# Substitutions in a minibinder against a Neoptera MADF domain

The surface covered by the binder is largely helical. It joins the N-terminal helix of the target, a MADF domain-containing protein from Neoptera, to a stretch nearer the C-terminus, and mixes hydrophobic with polar side chains. The binder, a 65-residue minibinder, lay across it with two helices. Every structure and every verdict on binding below was predicted from a model of the interface, and none was measured.

Target sequence: MEWPNETIAGFLTLYEGEPSLWNSKNAEHKNKNDQHDAWLRIKQNLKGGTIPLQEIKKKRDSLMGTYRKLRSKVCQSIKSGSGADEIYKPDWPFYNVMAHGWRWQFDSQDIVRCAKQTESN

Starting binder sequence: NENENLSIEEKFRRAFEIIKMMQKAAEAYEEFLRENPDPEAQAKMEELFEALMRELRRRALSFYQ

A model of the two together, with the target as the first chain:
């Protein structure tokens, strides 16, 4: 199901608030019951629990896939943009929060800096 | 600040406004890095940018406390 941008923003904010789901250094990250409880809190705060949990998880994966695809285009534009300072700037509203803003980005703390992080992505 | 009285839809709308602020800040930060190759200046700007992003994240999360 297509989500309004405001719903996506709410989800990303809720997800950031649950480090057990994304921070490999968090003690609860290896505990499946703690992760499930975190997902249930997210579900309850998304439209009062009316969205099935599997749809929420599928949306998380779709958002990550979209981000990775756009990041690849950005990184390619940096590598191949010789002589033209035209860097690809995604118009997707969530690109920069996923690239710079929050610590959960993709289970790796070494992705925070994007200048030359993905030479082939 | 009446966060516990906000509807879910209003909380989401406000979170989206903060995310849009983060997007603009990130664009300005990336432009600074391109225009200023001095590593010391870039490190200082990164520190300021990360502090700003932490504050904006903190504010967005406050809607759910």
């Amino acid at each position: 199901m297509e989500w309004p941008n405001e719903t996506i923003a709410g989800f990303l904010t809720l997800y950031e608030g649950e480090p057990s789901l994304w921070n490999s250094k968090n003690a609860e990250h290896k505990n499946k019951n703690d992760q499930h409880d975190a997902w249930l809190r997210i579900k309850q705060n998304l439209k009062g629990g009316t969205i099935p949990l599997q749809e929420i998880k599928k949306k998380r994966d779709s958002l990550m896939g979209t981000y990775r695809k756009l990041r690849s285009k950005v990184c390619q534009s940096i590598k191949s943009g010789s002589g033209a300072d035209e860097i690809y700037k995604p118009d997707w509203p969530f690109y920069n929060v996923m690239a710079h803003g929050w610590r959960w980005q993709f289970d790796s703390q070494d992705i925070v800096r994007c200048a030359k992080q993905t030479e082939s992505n | 600040n009446e966060n516990e009285n906000l509807s879910i839809e209003e909380k989401f709308r406000r979170a989206f406004e903060i995310i849009k602020m983060m997007q603009k800040a990130a664009e300005a930060y990336e432009e600074f890095l391109r225009e200023n190759p001095d590593p010391e200046a870039q490190a200082k700007m990164e520190e300021l940018f990360e502090a700003l992003m932490r504050e904006l994240r903190r504010r967005a999360l406050s809607f759910y406390q």

Each mutant was made from, and compared with, the best design so far, termed the incumbent. Substitutions always refer to the binder.

## 1. F12E/F16V/A26L

All three substitutions fell in the binder's first helix. F12 had rested against target E6, T7, G10 and L46, F16 against target N5, E6, A9, P93 and F94, and A26 against target N96 and H100. The mutant was predicted to bind more weakly and could not be placed reliably on the target. Removing two aromatic rings probably cost packing, although no substitution could be blamed individually.

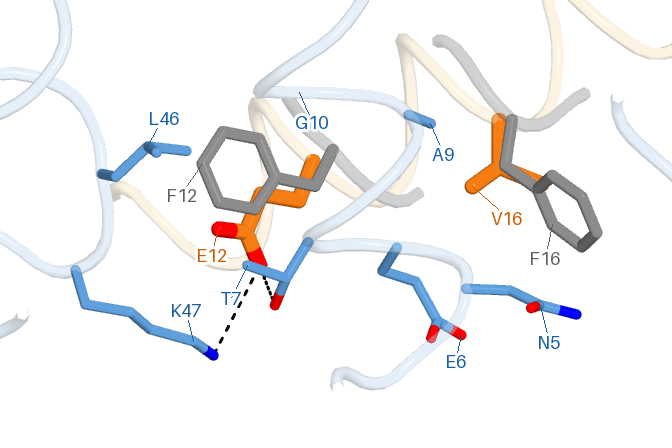
F12E and F16V near target E6, A9, G10 and L46, with old side chains in gray, new ones in orange and target residues in blue. Each close-up shows one of several predicted models, with close polar atoms joined by dashes; some don't hold up in repeat predictions, and the text doesn't count them.

## 2. E46R

This substitution reversed the charge of binder E46, a second-helix residue with no persistent target contact. It was predicted to be neutral. Arginine found no lasting partner either, suggesting that charge mattered little here.

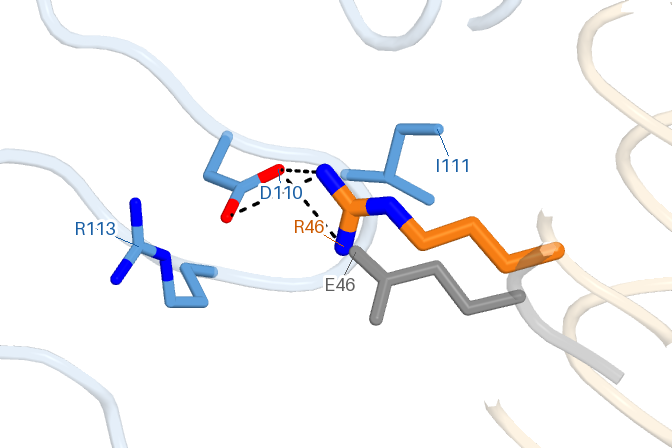
E46R with target D110, I111 and R113.

## 3. F12Y/F16V/M22Y

The two phenylalanines facing the target's N-terminal helix were replaced together with binder M22, which had touched target V97 and W102. The result was a far poorer predicted binder, with no dependable binding mode. Valine may have underfilled position 16, or the tyrosines may have crowded their sites, but these effects could not be separated.

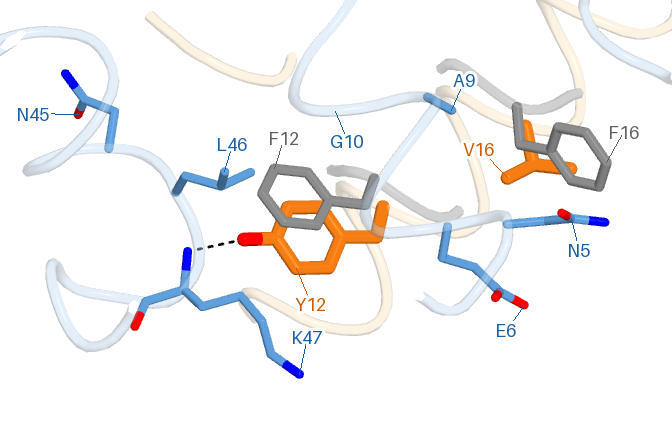
F12Y and F16V beside target N5, E6, A9, G10 and L46.

## 4. Q23I

Binder Q23, in the first helix, had lain against target P93 and N96. With isoleucine in its place, the design was predicted to bind more weakly, and its position on the target became uncertain. A nonpolar side chain that branches close to the backbone may fit poorly beside the target's asparagine and nearby backbone carbonyls.

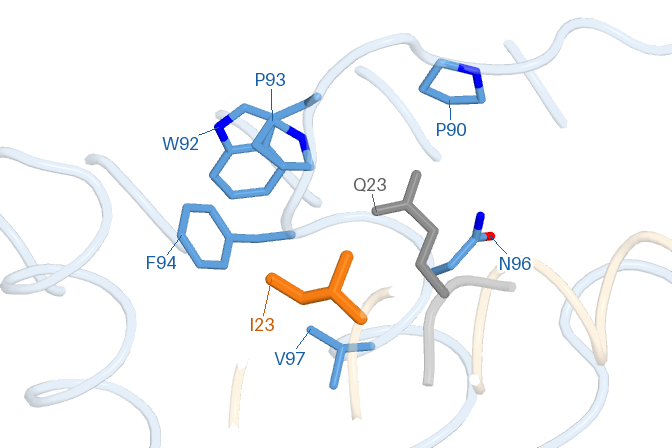
Q23I among target P90, P93, N96 and V97.

## 5. Q23V

The same glutamine, adjoining target P93 and N96, was exchanged for the smaller valine. This substitution was predicted to be strongly deleterious, and again no reliable complex emerged. Valine and isoleucine are both nonpolar and β-branched, so that combination seemed ill suited to the site. The models did not explain why valine fared worse.

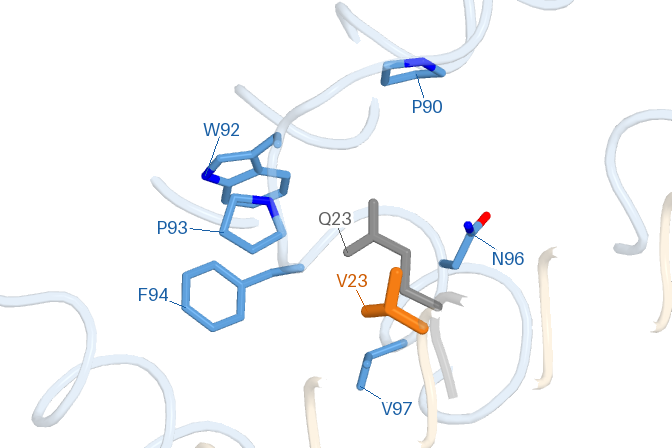
Q23V near target P93, F94, N96 and V97.

## 6. F16D

Aspartate replaced binder F16, whose ring had covered target N5, E6, A9, P93 and F94. The mutant was predicted to bind much more weakly and lacked a well-defined placement. A short carboxylate would leave the hydrophobic patch uncovered while bringing negative charge close to target E6, and either effect could account for the loss.

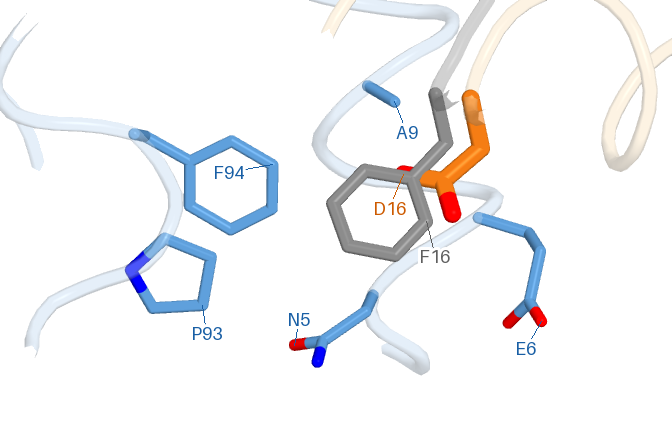
F16D facing target N5, E6, A9, P93 and F94.

## 7. E30V

Binder E30, toward the end of the first helix, had formed a hydrogen bond with target H100. Its replacement by valine gave a poorer predicted binder. Valine made no consistent contact, and binder M22 and M53 parted from target W102 and H100, respectively. Binder M22 and R57 gained contacts with target G101, but these apparently did not offset the loss of a polar partner and the neighbouring packing.

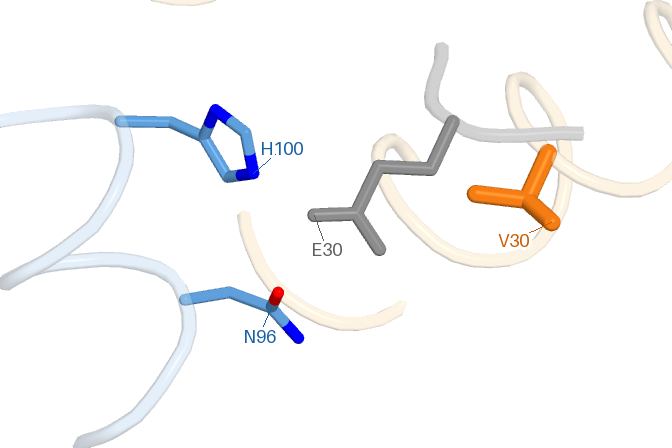
E30V with target N96 and H100.

## 8. A60R

In the second helix, binder A60 had only grazed target T13. The arginine mutant was predicted to bind much more tightly and became the incumbent. R60 formed a hydrogen bond with target T13 and a salt bridge with target E16, so its length and charge probably recruited polar groups beyond the reach of alanine.

Elsewhere, binder Q23 gained hydrogen bonds to target N96 and the backbone of P90. Binder M22 lost target W102, and binder A26 and E30 lost target H100, which suggested that the E30 hydrogen bond was dispensable in this setting.

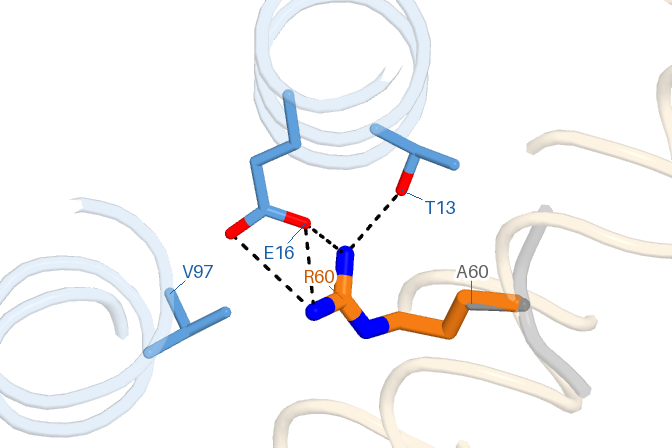
A60R with target T13, E16 and V97.

## 9. Q23N/F49L/F63Y

Binder Q23 had been hydrogen-bonded to target N96 and the P90 backbone. In the second helix, F49 had leaned on target H100, while F63 had no regular partner. Together, the three substitutions were predicted to be beneficial, and all were carried forward.

N23 kept the bond to target N96 and engaged the backbone of P93 instead of P90. L49 only brushed target H100, Y63 made no stable contact, and binder E30 gained a salt bridge with target K89. The shorter amide may have fitted better, but its contribution was not isolated.

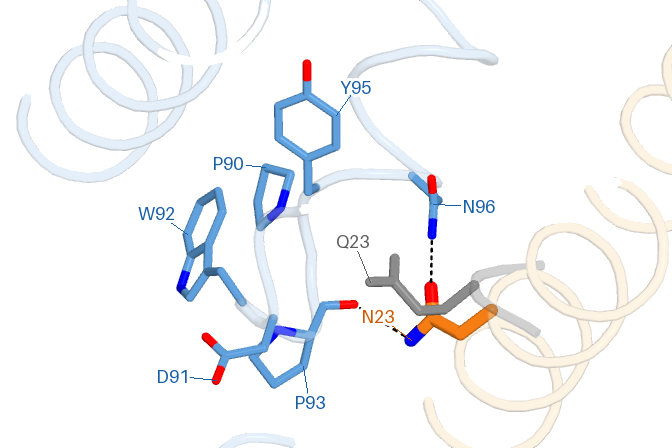
Q23N beside target P90, P93 and N96.

## 10. I19M

Methionine replaced I19, a first-helix binder residue seated against target A9, F94 and V97. Predicted binding was essentially unchanged, and isoleucine was retained. M19 preserved all three contacts and also reached target L12. This hydrophobic site appeared to accept either shape, with no evident reward for the extra reach.

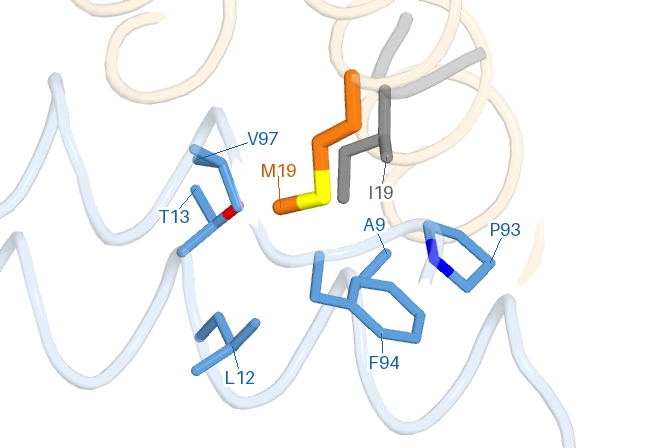
I19M among target A9, L12, F94 and V97.

## 11. F12Y/N23Y/M53H

Binder F12 had contacted target E6, T7, G10 and L46, N23 had bonded to target N96 and the P93 backbone, and M53 had touched target H100 from the second helix. The triple mutant was a much poorer predicted binder whose docking could not be resolved. Tyrosine may have been too bulky at position 12 or 23, although the histidine could also have contributed.

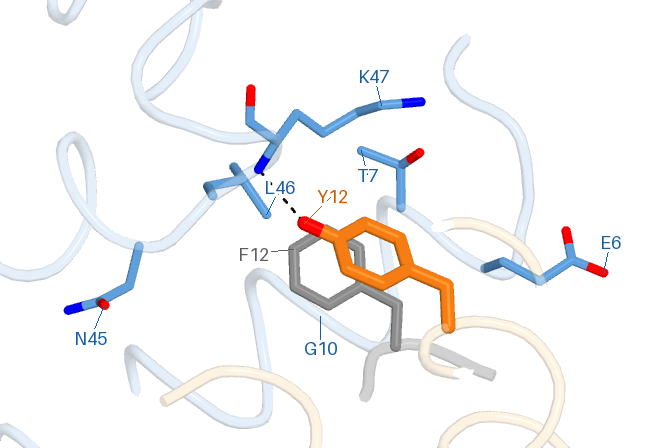
F12Y next to target E6, T7, G10 and L46.

## 12. I8P

Binder I8, at the start of the first helix, had made only marginal contact with target N45. Proline was predicted to be neutral and was not adopted. It had no lasting target contact, but there was little to lose, and proline is often tolerated in the first turn of a helix.

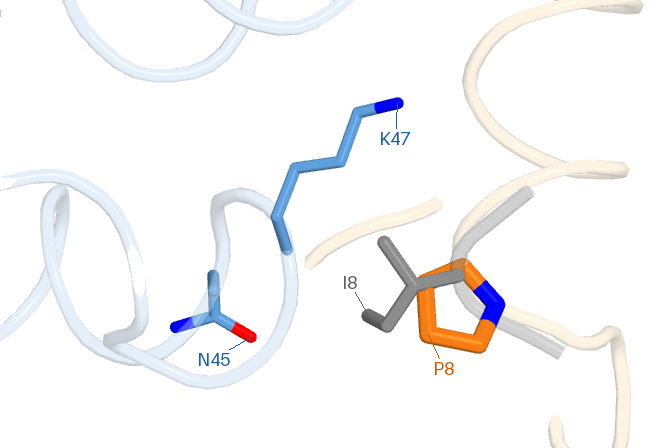
I8P with target N45 and K47.

## 13. F12H

Histidine was substituted for binder F12, which had lain against target E6, T7, G10 and L46. This mutant was predicted to bind more tightly, and it succeeded the incumbent. H12 gave up target T7 but kept the other three contacts and added a hydrogen bond to the L46 backbone. Its compact, polar ring probably preserved most of the packing while satisfying a backbone group that phenylalanine could not.

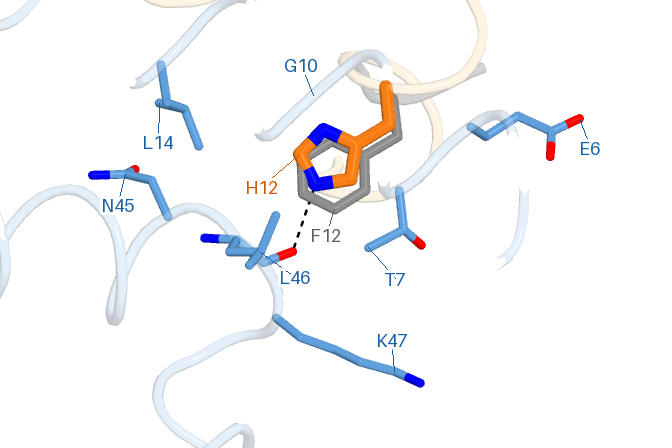
H12 replacing F12 (F12H) near target E6, G10 and L46.

## 14. E50Q

Binder E50, in the second helix, had formed a salt bridge with target R103. The glutamine mutant was an equivalent predicted binder, so the incumbent stood. Q50 lost the bridge and merely skimmed target H100. The ion pair apparently contributed little, as is common for those exposed to solvent.

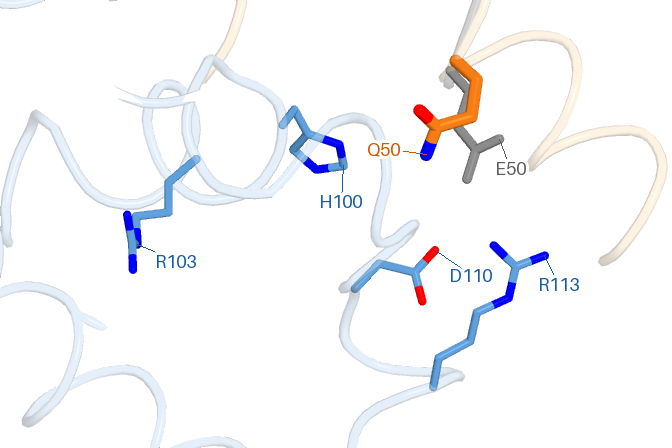
E50Q with target H100, R103, D110 and R113.

## 15. N23G/R34L/R60S

Three polar binder residues were replaced. N23 had bonded to target N96 and the P93 backbone, R34 had touched target A84 and formed a salt bridge with D85, and R60 had engaged target T13 and E16. The combination was predicted to be neutral and was not carried forward.

G23 only lightly touched target N96 and V97, as S60 did target T13, while L34 met target I87. The binder also shifted: I8, H12 and I19 gained target K47, T7 and W102, respectively, while I8 left target N45 and A15 left target A9. The new packing may have compensated for the lost polar bonds, although the contacts did not establish this.

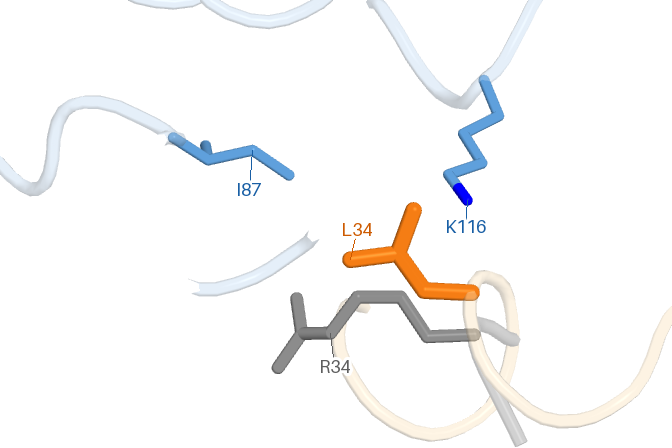
R34L near target I87 and K116, with the old binder superimposed on the new pose.

## 16. R13A

Binder R13, in the first helix, had made only glancing contact with target E6. Truncation to alanine left predicted binding about the same, and the incumbent was kept. A13 remained at the fringe of target E6, and binder R34 lost its packing against target D85. The arginine seemed to have gained little from the nearby negative charge.

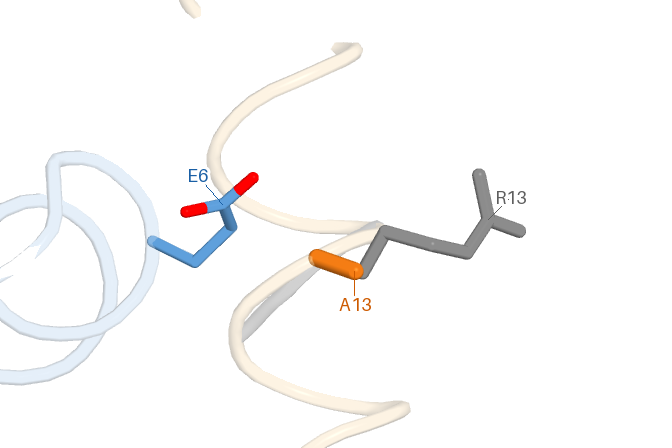
R13A beside target E6.

## 17. F16Y/E50D/R57Y

Binder F16 had covered target N5, E6, A9 and F94, and E50 had paired with target R103. R57, in the second helix, had formed a salt bridge with target E16 and a hydrogen bond with Q105. The mutant was predicted to bind about as tightly as the incumbent and did not displace it.

Y16 kept the ring's contacts and added a hydrogen bond to target N5. Y57 lay against target E16 and W102 and bonded to the E16 backbone, while D50 only grazed target H100. Binder I8 gained target K47, whereas binder R34 and L61 lost packing with target D85 and T13, respectively. The new interactions may have balanced the two lost salt bridges.

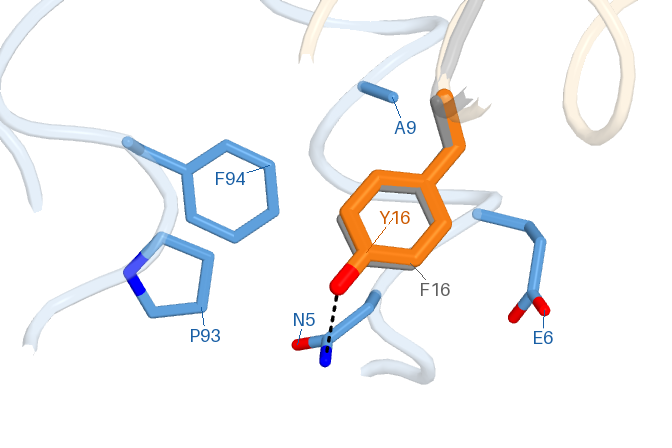
F16Y against target N5, E6, A9 and F94.

## 18. Y64L

Near the end of the second helix, binder Y64 had rested on target T13 and L14. Leucine there was predicted to be deleterious. L64 touched the same two residues, and binder H12 even gained a hydrogen bond to the backbone of target N45. The contacts therefore did not explain the loss, though a broad ring may cover this surface more fully.

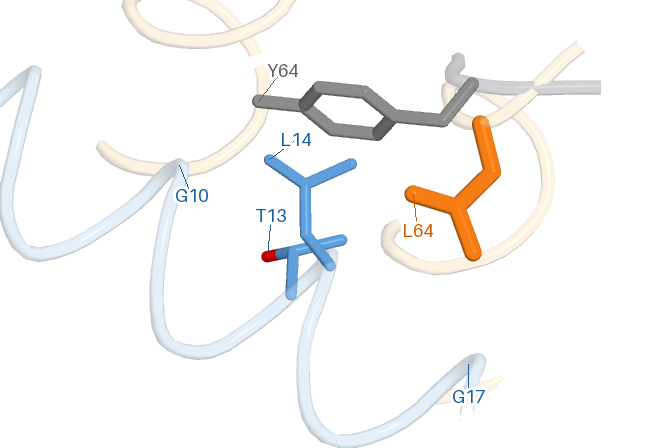
Y64L with target G10, T13, L14 and G17.

## The resulting design and what the predictions favored

The best design was the incumbent established by mutant 13, carrying F12H/Q23N/F49L/A60R/F63Y. It was predicted to bind much more tightly than the starting design, and its interface was modelled with confidence.

Final binder sequence: NENENLSIEEKHRRAFEIIKMMNKAAEAYEEFLRENPDPEAQAKMEELLEALMRELRRRRLSYYQ

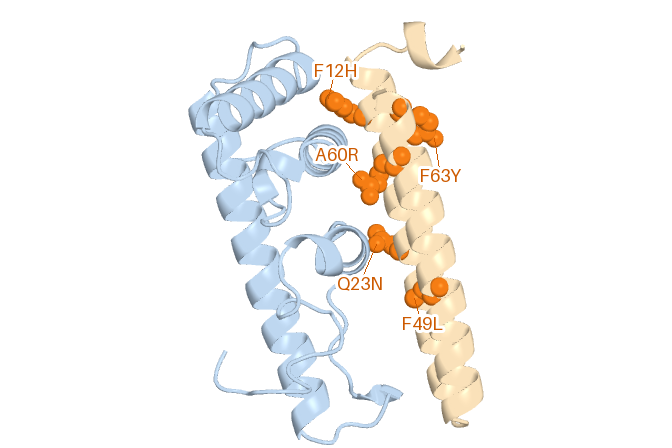
The final complex, with the target in pale blue, the binder in pale orange and side chains that differ from the start as orange spheres.

On the binder's first helix, the predictions favored a hydrophobic centre with polar flanks. Target A9, F94 and V97 were covered by an aromatic ring at position 16 and isoleucine or methionine at 19. Histidine was preferred at 12, where it could bond to the target L46 backbone. A small amide suited position 23, beside target P93 and N96, although asparagine was adopted only in combination and glycine was tolerated in a shifted complex.

On the second helix, the largest predicted gain came from arginine at 60, reaching target T13 and E16, though one triple mutant did without it. Tyrosine was preferred to leucine at 64, over target T13 and L14. Binder positions 8, 13, 46 and 50 were indifferent to the substitutions tried.

The predictions argued against aspartate at binder position 16, β-branched hydrophobic residues at 23 and valine in place of glutamate at 30. Valine at 16 and tyrosine at 12 or 23 also warranted caution, although they appeared only alongside other substitutions in poorer predicted binders.